Side-chain requirements of a minibinder against a bacterial ABM domain

The surface covered by the binder, on a bacterial ABM domain-containing protein, took in several strands, the helices beside them and an acidic loop. It combined nonpolar side chains with histidines and carboxylates. The binder was a helical miniprotein of 94 residues.

Target sequence: MFVHMSIHSPRDAFRDHLRDSMHRFGGALENVDGFIDGGVFEDEKTGQLIGMCRWRSRQDMEENIHVAAEAVQHDDFDRWEYNPPTSFLLEEK

Starting binder sequence: SISKLLEELLSGSGFYTLLRRLRGKSEEEKIEVIKEIAEEMLEAHEEMKREGYSTAERENYPFIASFIMRHPAFKKLPEELRERLEEAYEEVAS

Co-folded model of the target and the binder:
């Protein structure tokens, strides 16, 4: 199992825009081969939004993540966030 | 030395840096962006072969390269450039 995780720091005025973007990202993958599931989470302490997408393998993620990228290609992340989002590439051990 | 753009690309911020640079671009502009990134990644690959890859670089290089290679604009790049990036991906991902 392999996970692509993203951490987002929304500006207050754009939290809903960002949450919608993150749901569109995961939603675009719903029927993609090798995609297991996804979720959008909030860290209650910091208010950061965390996107999590589970994949059968790293290769499945690399082959198909462009489908999700297309769903958010017009989103103005610079305007919506305090900092550039951080992606984490996580292999189950 | 690695450029500032490339440092961002081979970090945890690399994926969203790519999305930002492609946002709002015409098809022709996207080809130029993808070409520039491919060229910088190949230069970085040669430097990192000599100096070694950090853990972050080793994890992010294949991710960013695979995304570039799957982008529709990649097919518009010169054949030599495409083949070199594909080879670099294989060398790092192995």
């Amino acid at each position: 199992m392999f996970v692509h995780m993203s951490i987002h720091s929304p500006r207050d005025a754009f939290r809903d825009h960002l949450r919608d973007s993150m749901h569109r990202f995961g939603g675009a993958l719903e029927n993609v081969d090798g995609f297991i599931d996804g979720g959008v989470f909030e860290d209650e302490k910091t208010g950061q939004l965390i996107g999590m997408c589970r994949w059968r393998s790293r290769q499945d993620m690399e082959e198909n993540i462009h489908v999700a990228a297309e769903a958010v290609q017009h989103d103005d992340f610079d305007r919506w966030e305090y900092n550039p989002p951080t992606s984490f590439l996580l292999e189950e051990k | 030395s690695i450029s500032k753009l490339l440092e961002e690309l081979l970090s945890g911020s690399g994926f969203y840096t790519l999305l930002r640079r492609l946002r709002g671009k015409s098809e022709e502009e996207k080809i130029e962006v993808i070409k520039e990134i491919a060229e910088e990644m190949l230069e970085a690959h040669e430097e990192m072969k000599r100096e070694g890859y950090s853990t972050a670089e080793r994890e992010n290089y294949p991710f960013i390269a695979s995304f570039i290679m799957r982008h529709p604009a990649f097919k518009k790049l010169p054949e030599e450039l495409r083949e070199r990036l594909e080879e670099a991906y294989e060398e790092v991902a192995s």

All structures and effects described here were computed, and none was measured by experiment. Each mutant carried one binder mutation and was compared with the baseline, the best design up to that point.

The binder with L19->F was predicted to be a far weaker hit than the baseline. L19, in the second helix, had only grazed target A69, V72 and F77, and with phenylalanine no reliable complex was obtained. The space there was perhaps too tight for a rigid ring.

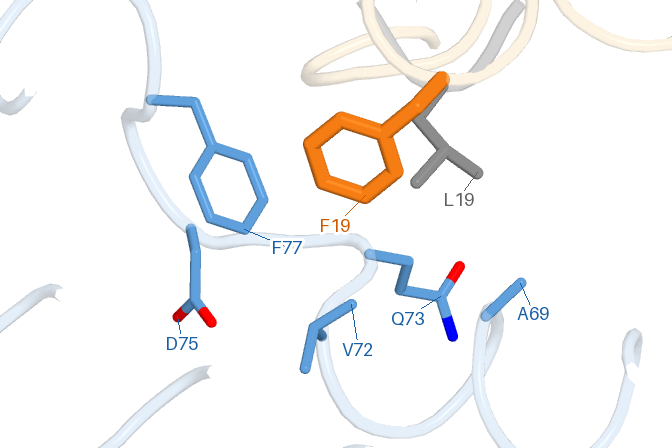
L19->F near target A69, V72 and F77, with the old side chain gray, the new one orange and target residues blue. The close-ups each come from a single predicted structure, whose polar contacts are dashed; the text follows the consensus of the predictions, so the two can differ.

If tested, F63->M would be expected to come out far behind the baseline. From the fourth helix, F63 had rested against target H4, M61, I65 and L89. Methionine kept M61 and I65 but lost the strand residues H4 and L89, and contacts shifted elsewhere. A broad ring apparently bridged helix and sheet better than a flexible chain.

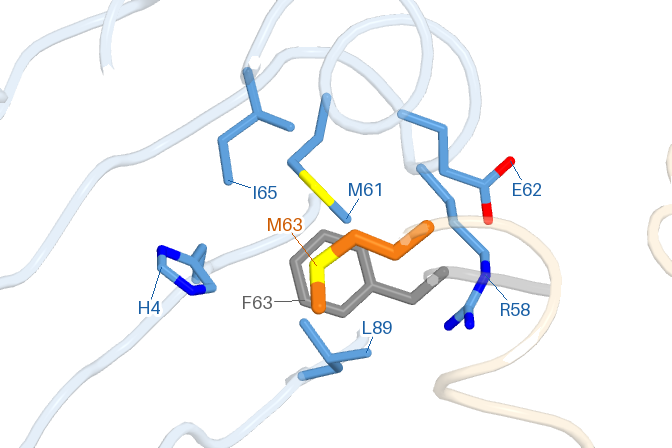
F63->M with target H4, M61, I65 and L89.

The R23->I mutant looked like a step backward in the predictions. R23, in a binder loop, had formed a salt bridge with target D76 and hydrogen bonds to the backbone of H74 and D75. Isoleucine lay against target Q73 and F77 instead, which evidently did not make up for the lost charge and hydrogen bonds.

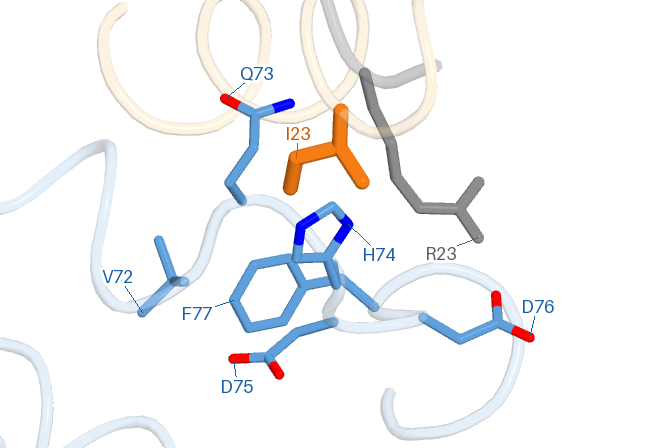
R23->I beside target Q73 through F77.

Predicted affinity for the F15->Y variant fell sharply. F15, in the second helix, had sat against target F25 and I65, whereas the mutant had no dependable binding mode. The added hydroxyl may have been too bulky or too polar for this hydrophobic site.

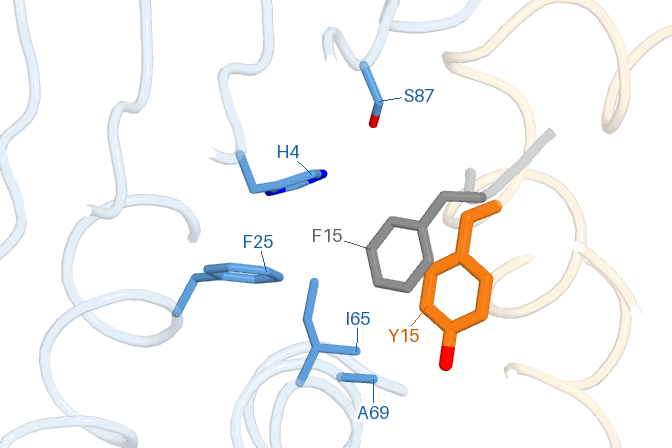
F15->Y laid onto the earlier design's pose, near target F25 and I65.

The F67->E variant was expected to bind much more weakly than the baseline. The ring of F67, in the fourth helix, had covered target H66 and A69, and the mutant could not be placed with confidence. Glutamate probably removed useful nonpolar surface while bringing negative charge toward an already acidic helix.

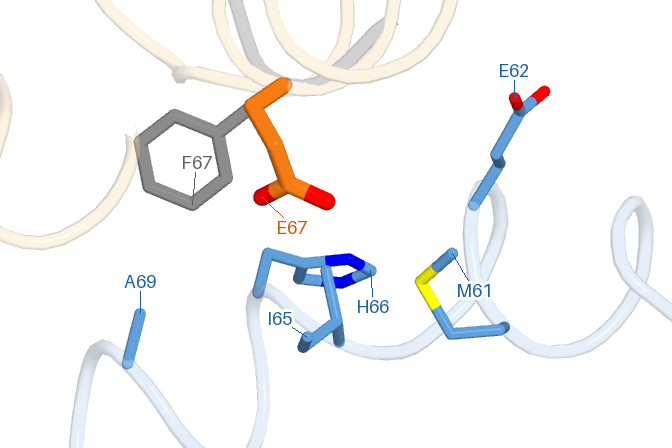
F67->E laid onto the earlier design's pose, near target H66 and A69.

Modelled binding after P62->Y was far weaker. P62, also in the fourth helix, had made only glancing contact with target R58 and E62, and tyrosine left the binder's placement uncertain. The large ring may have crowded the target, or the proline may have mattered to the binder's own shape.

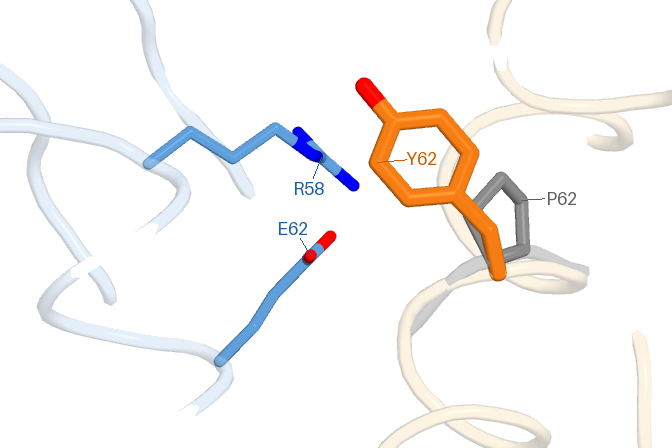
P62->Y with target R58 and E62.

With S66->H, the binder was a weaker predicted hit than the baseline. S66, in the fourth helix, had lain against target E62. Histidine reached both E62 and E63, but binder R70 stopped packing against E63, suggesting that the larger residue gained contact at its neighbor's expense.

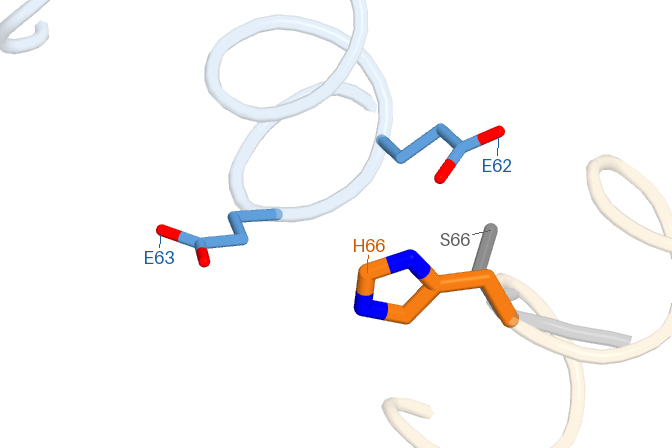
S66->H with target E62 and E63.

The calculations put E59->Q about level with the baseline, and it was not retained. Glutamine at this fourth-helix position kept the backbone hydrogen bond to target R58 but gave up the salt bridge to it. Elsewhere, binder R20 gained a salt bridge with target D78, and binder S13 a hydrogen bond to the backbone of target P85. The lost charge pair was therefore either minor or compensated.

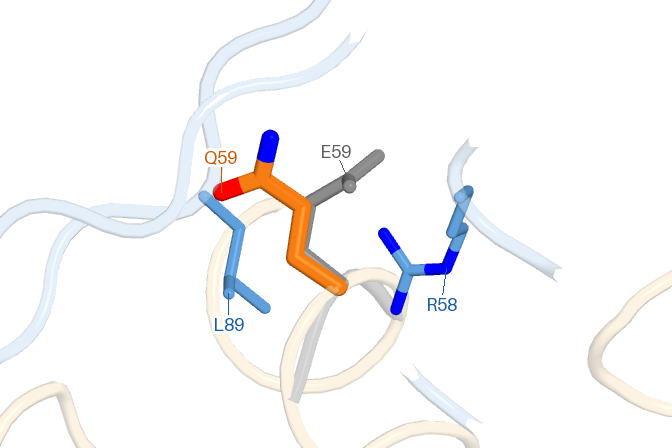
E59->Q with target R58 and L89.

The Y53->A mutant appeared to be an improvement in predicted binding, and it became the baseline. Neither residue at this loop position made lasting contact with the target. Binder R20 gained a salt bridge with target D78, but that had also appeared with E59->Q to no net benefit, so the contacts did not readily explain the gain.

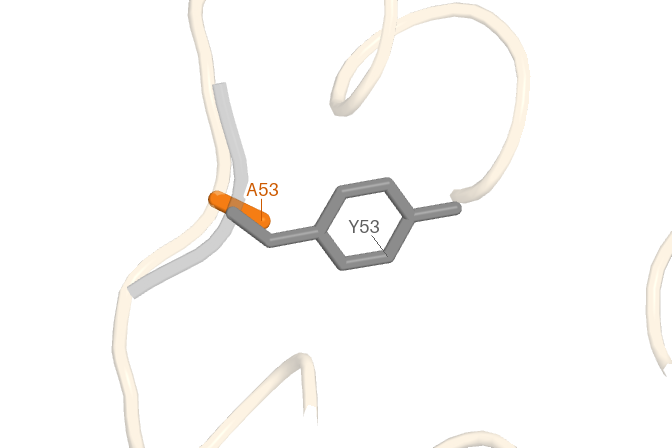
Y53->A, with no target residue close enough to be drawn.

Computed affinity for E91->D, made on the Y53->A background, stayed about the same, and the baseline was unchanged. Neither side chain in the sixth helix engaged the target consistently, so shortening it while keeping the charge plausibly mattered little.

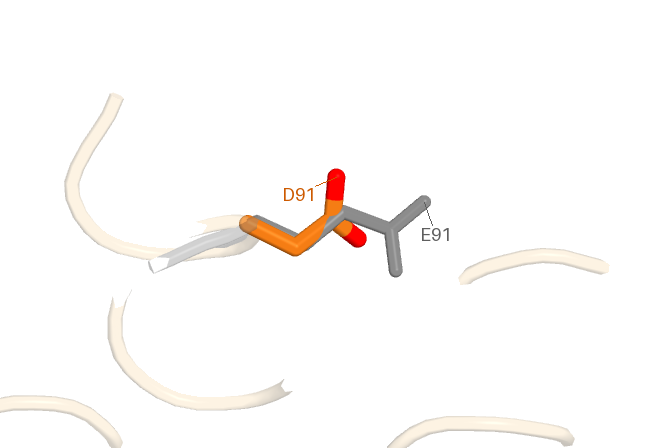
E91->D, with no target residue close enough to be drawn.

The S66->A variant was predicted to bind on a par with the baseline and was not carried forward. Alanine touched target E62 just as serine had, implying that small size counted for more here than the hydroxyl.

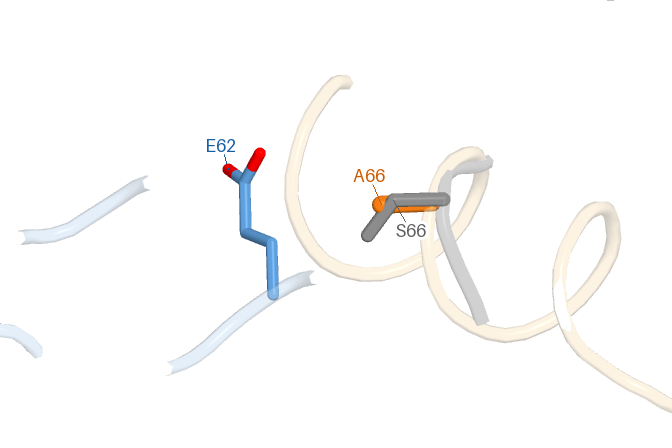
S66->A with target E62.

Binding after Y16->F was computed to be weaker. In the baseline, Y16 of the second helix had contacted target S6, H8, F77 and P85 and hydrogen-bonded to H8. Phenylalanine lost that bond and exchanged F77 for H4. The hydroxyl seemed to help position the ring, and new contacts from binder F15 and R20 did not offset its removal.

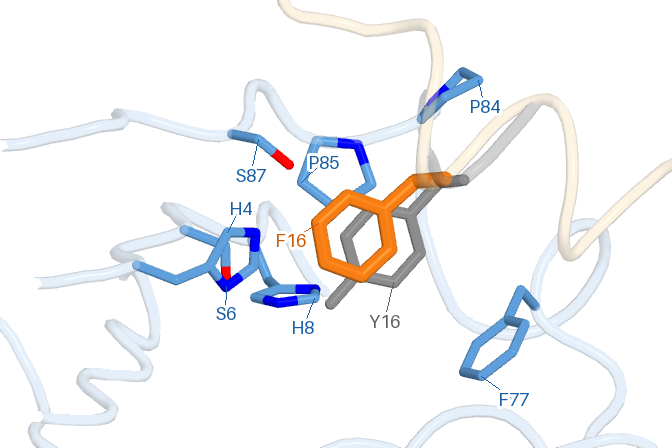
Y16->F among target H4, S6, H8, F77 and P85.

The binder carrying S66->E ranked as a far weaker predicted hit than the baseline. Serine had fitted against target E62, but glutamate gave no trustworthy pose. Extra length and charge repulsion from target E62 and E63 were likely causes, consistent with the tolerance of alanine and the milder penalty for histidine.

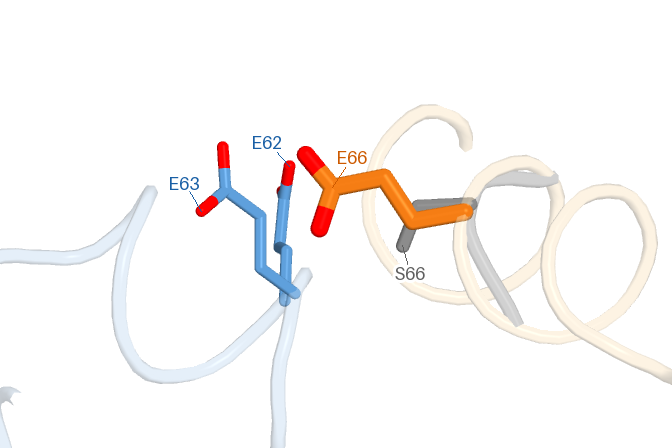
S66->E laid onto the earlier design's pose, near target E62 and E63.

In a test, R23->M would be expected to finish well behind the baseline. Methionine lay along target D75 and D76 but lacked arginine's salt bridge to D76 and its hydrogen bonds to the backbone of H74 and D75. As with isoleucine, binder Y16 also lost contact with target F77. Both nonpolar replacements thus pointed to the importance of the guanidinium group.

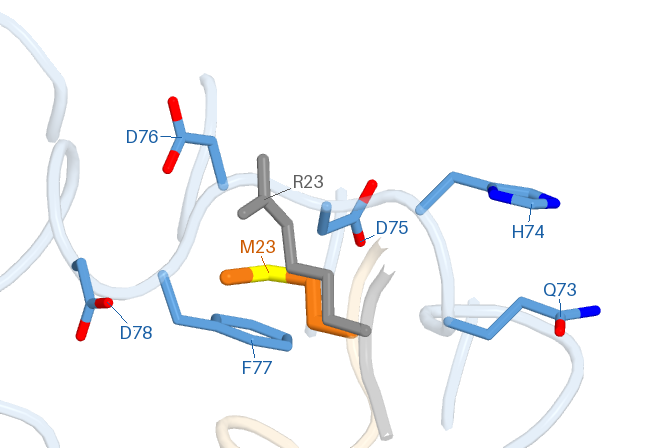
R23->M beside target H74, D75 and D76.

The R70->Y mutant looked like a step forward in the modelling and was adopted as the baseline. R70, in the fourth helix, had leaned on target E63 and hydrogen-bonded to its backbone. Tyrosine kept the packing without that bond, while binder K30 gained a hydrogen bond to target Q73. Arginine had formed no salt bridge here, so a ring may have served better by seating the binder slightly differently.

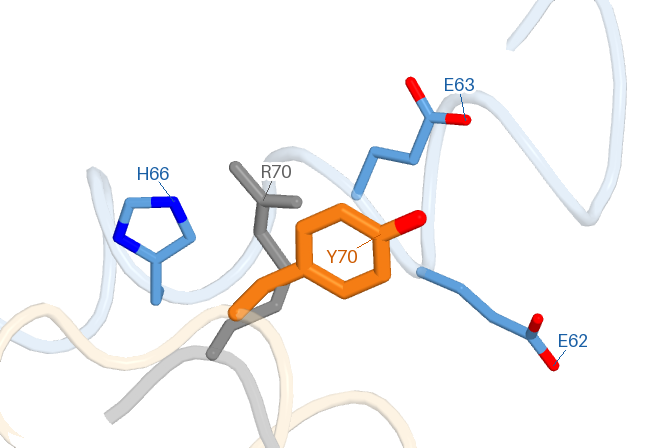
R70->Y with target E62, E63 and H66.

Predicted affinity for F15->K, made in the double mutant, dropped steeply, and the baseline stood. The phenylalanine against target F25 and I65 gave way to a charged chain, and no convincing complex emerged. Together with the tyrosine result, this suggested that the site excluded polar groups.

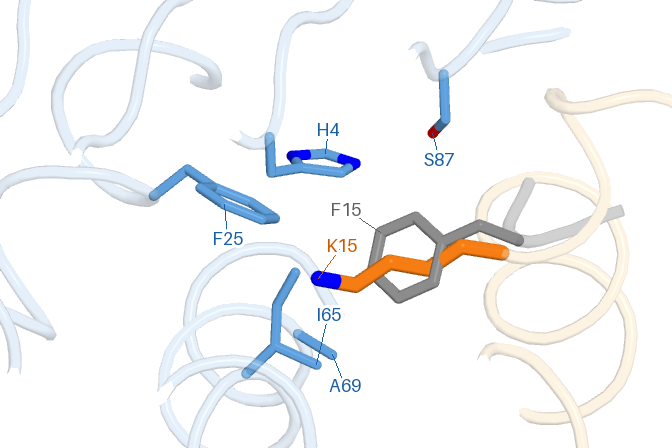
F15->K laid onto the earlier design's pose, near target F25 and I65.

The best design overall combined Y53->A and R70->Y. It had a confidently modelled interface and was predicted to bind far better than the starting design.

Final binder sequence: SISKLLEELLSGSGFYTLLRRLRGKSEEEKIEVIKEIAEEMLEAHEEMKREGASTAERENYPFIASFIMYHPAFKKLPEELRERLEEAYEEVAS

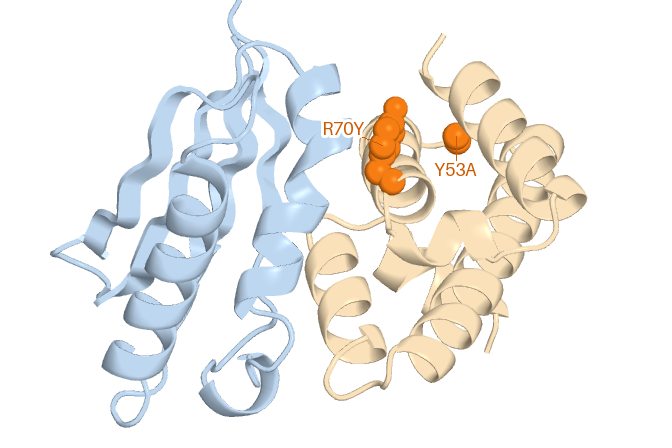
The whole final complex, with the target pale blue, the binder pale orange and the side chains that differ from the start as orange spheres.

The predictions favored an aromatic center to the interface: binder F15 on target F25 and I65, F63 spanning target H4, M61, I65 and L89, and F67 over target H66 and A69. Beside these, they preferred tyrosine to phenylalanine at binder position 16, against target H8 and P85, and arginine at 23, paired with target D76. Tyrosine was favored at binder position 70, against target E63, as was alanine at 53, away from the interface. Further polar contacts, not tested by mutation, linked binder G12 and S13 to the backbone of target S87 and P85, and binder R20, K30 and Y89 to target D78, Q73 and E62, respectively.

Binder position 66 suited a small residue, serine or alanine, while 59 and 91 tolerated conservative changes. The predictions argued against aromatic rings in place of binder L19 or P62, polar groups at 15, a flexible chain at 63, nonpolar residues at 23, and negative charge at 66 or 67, which faced the target's acidic helix.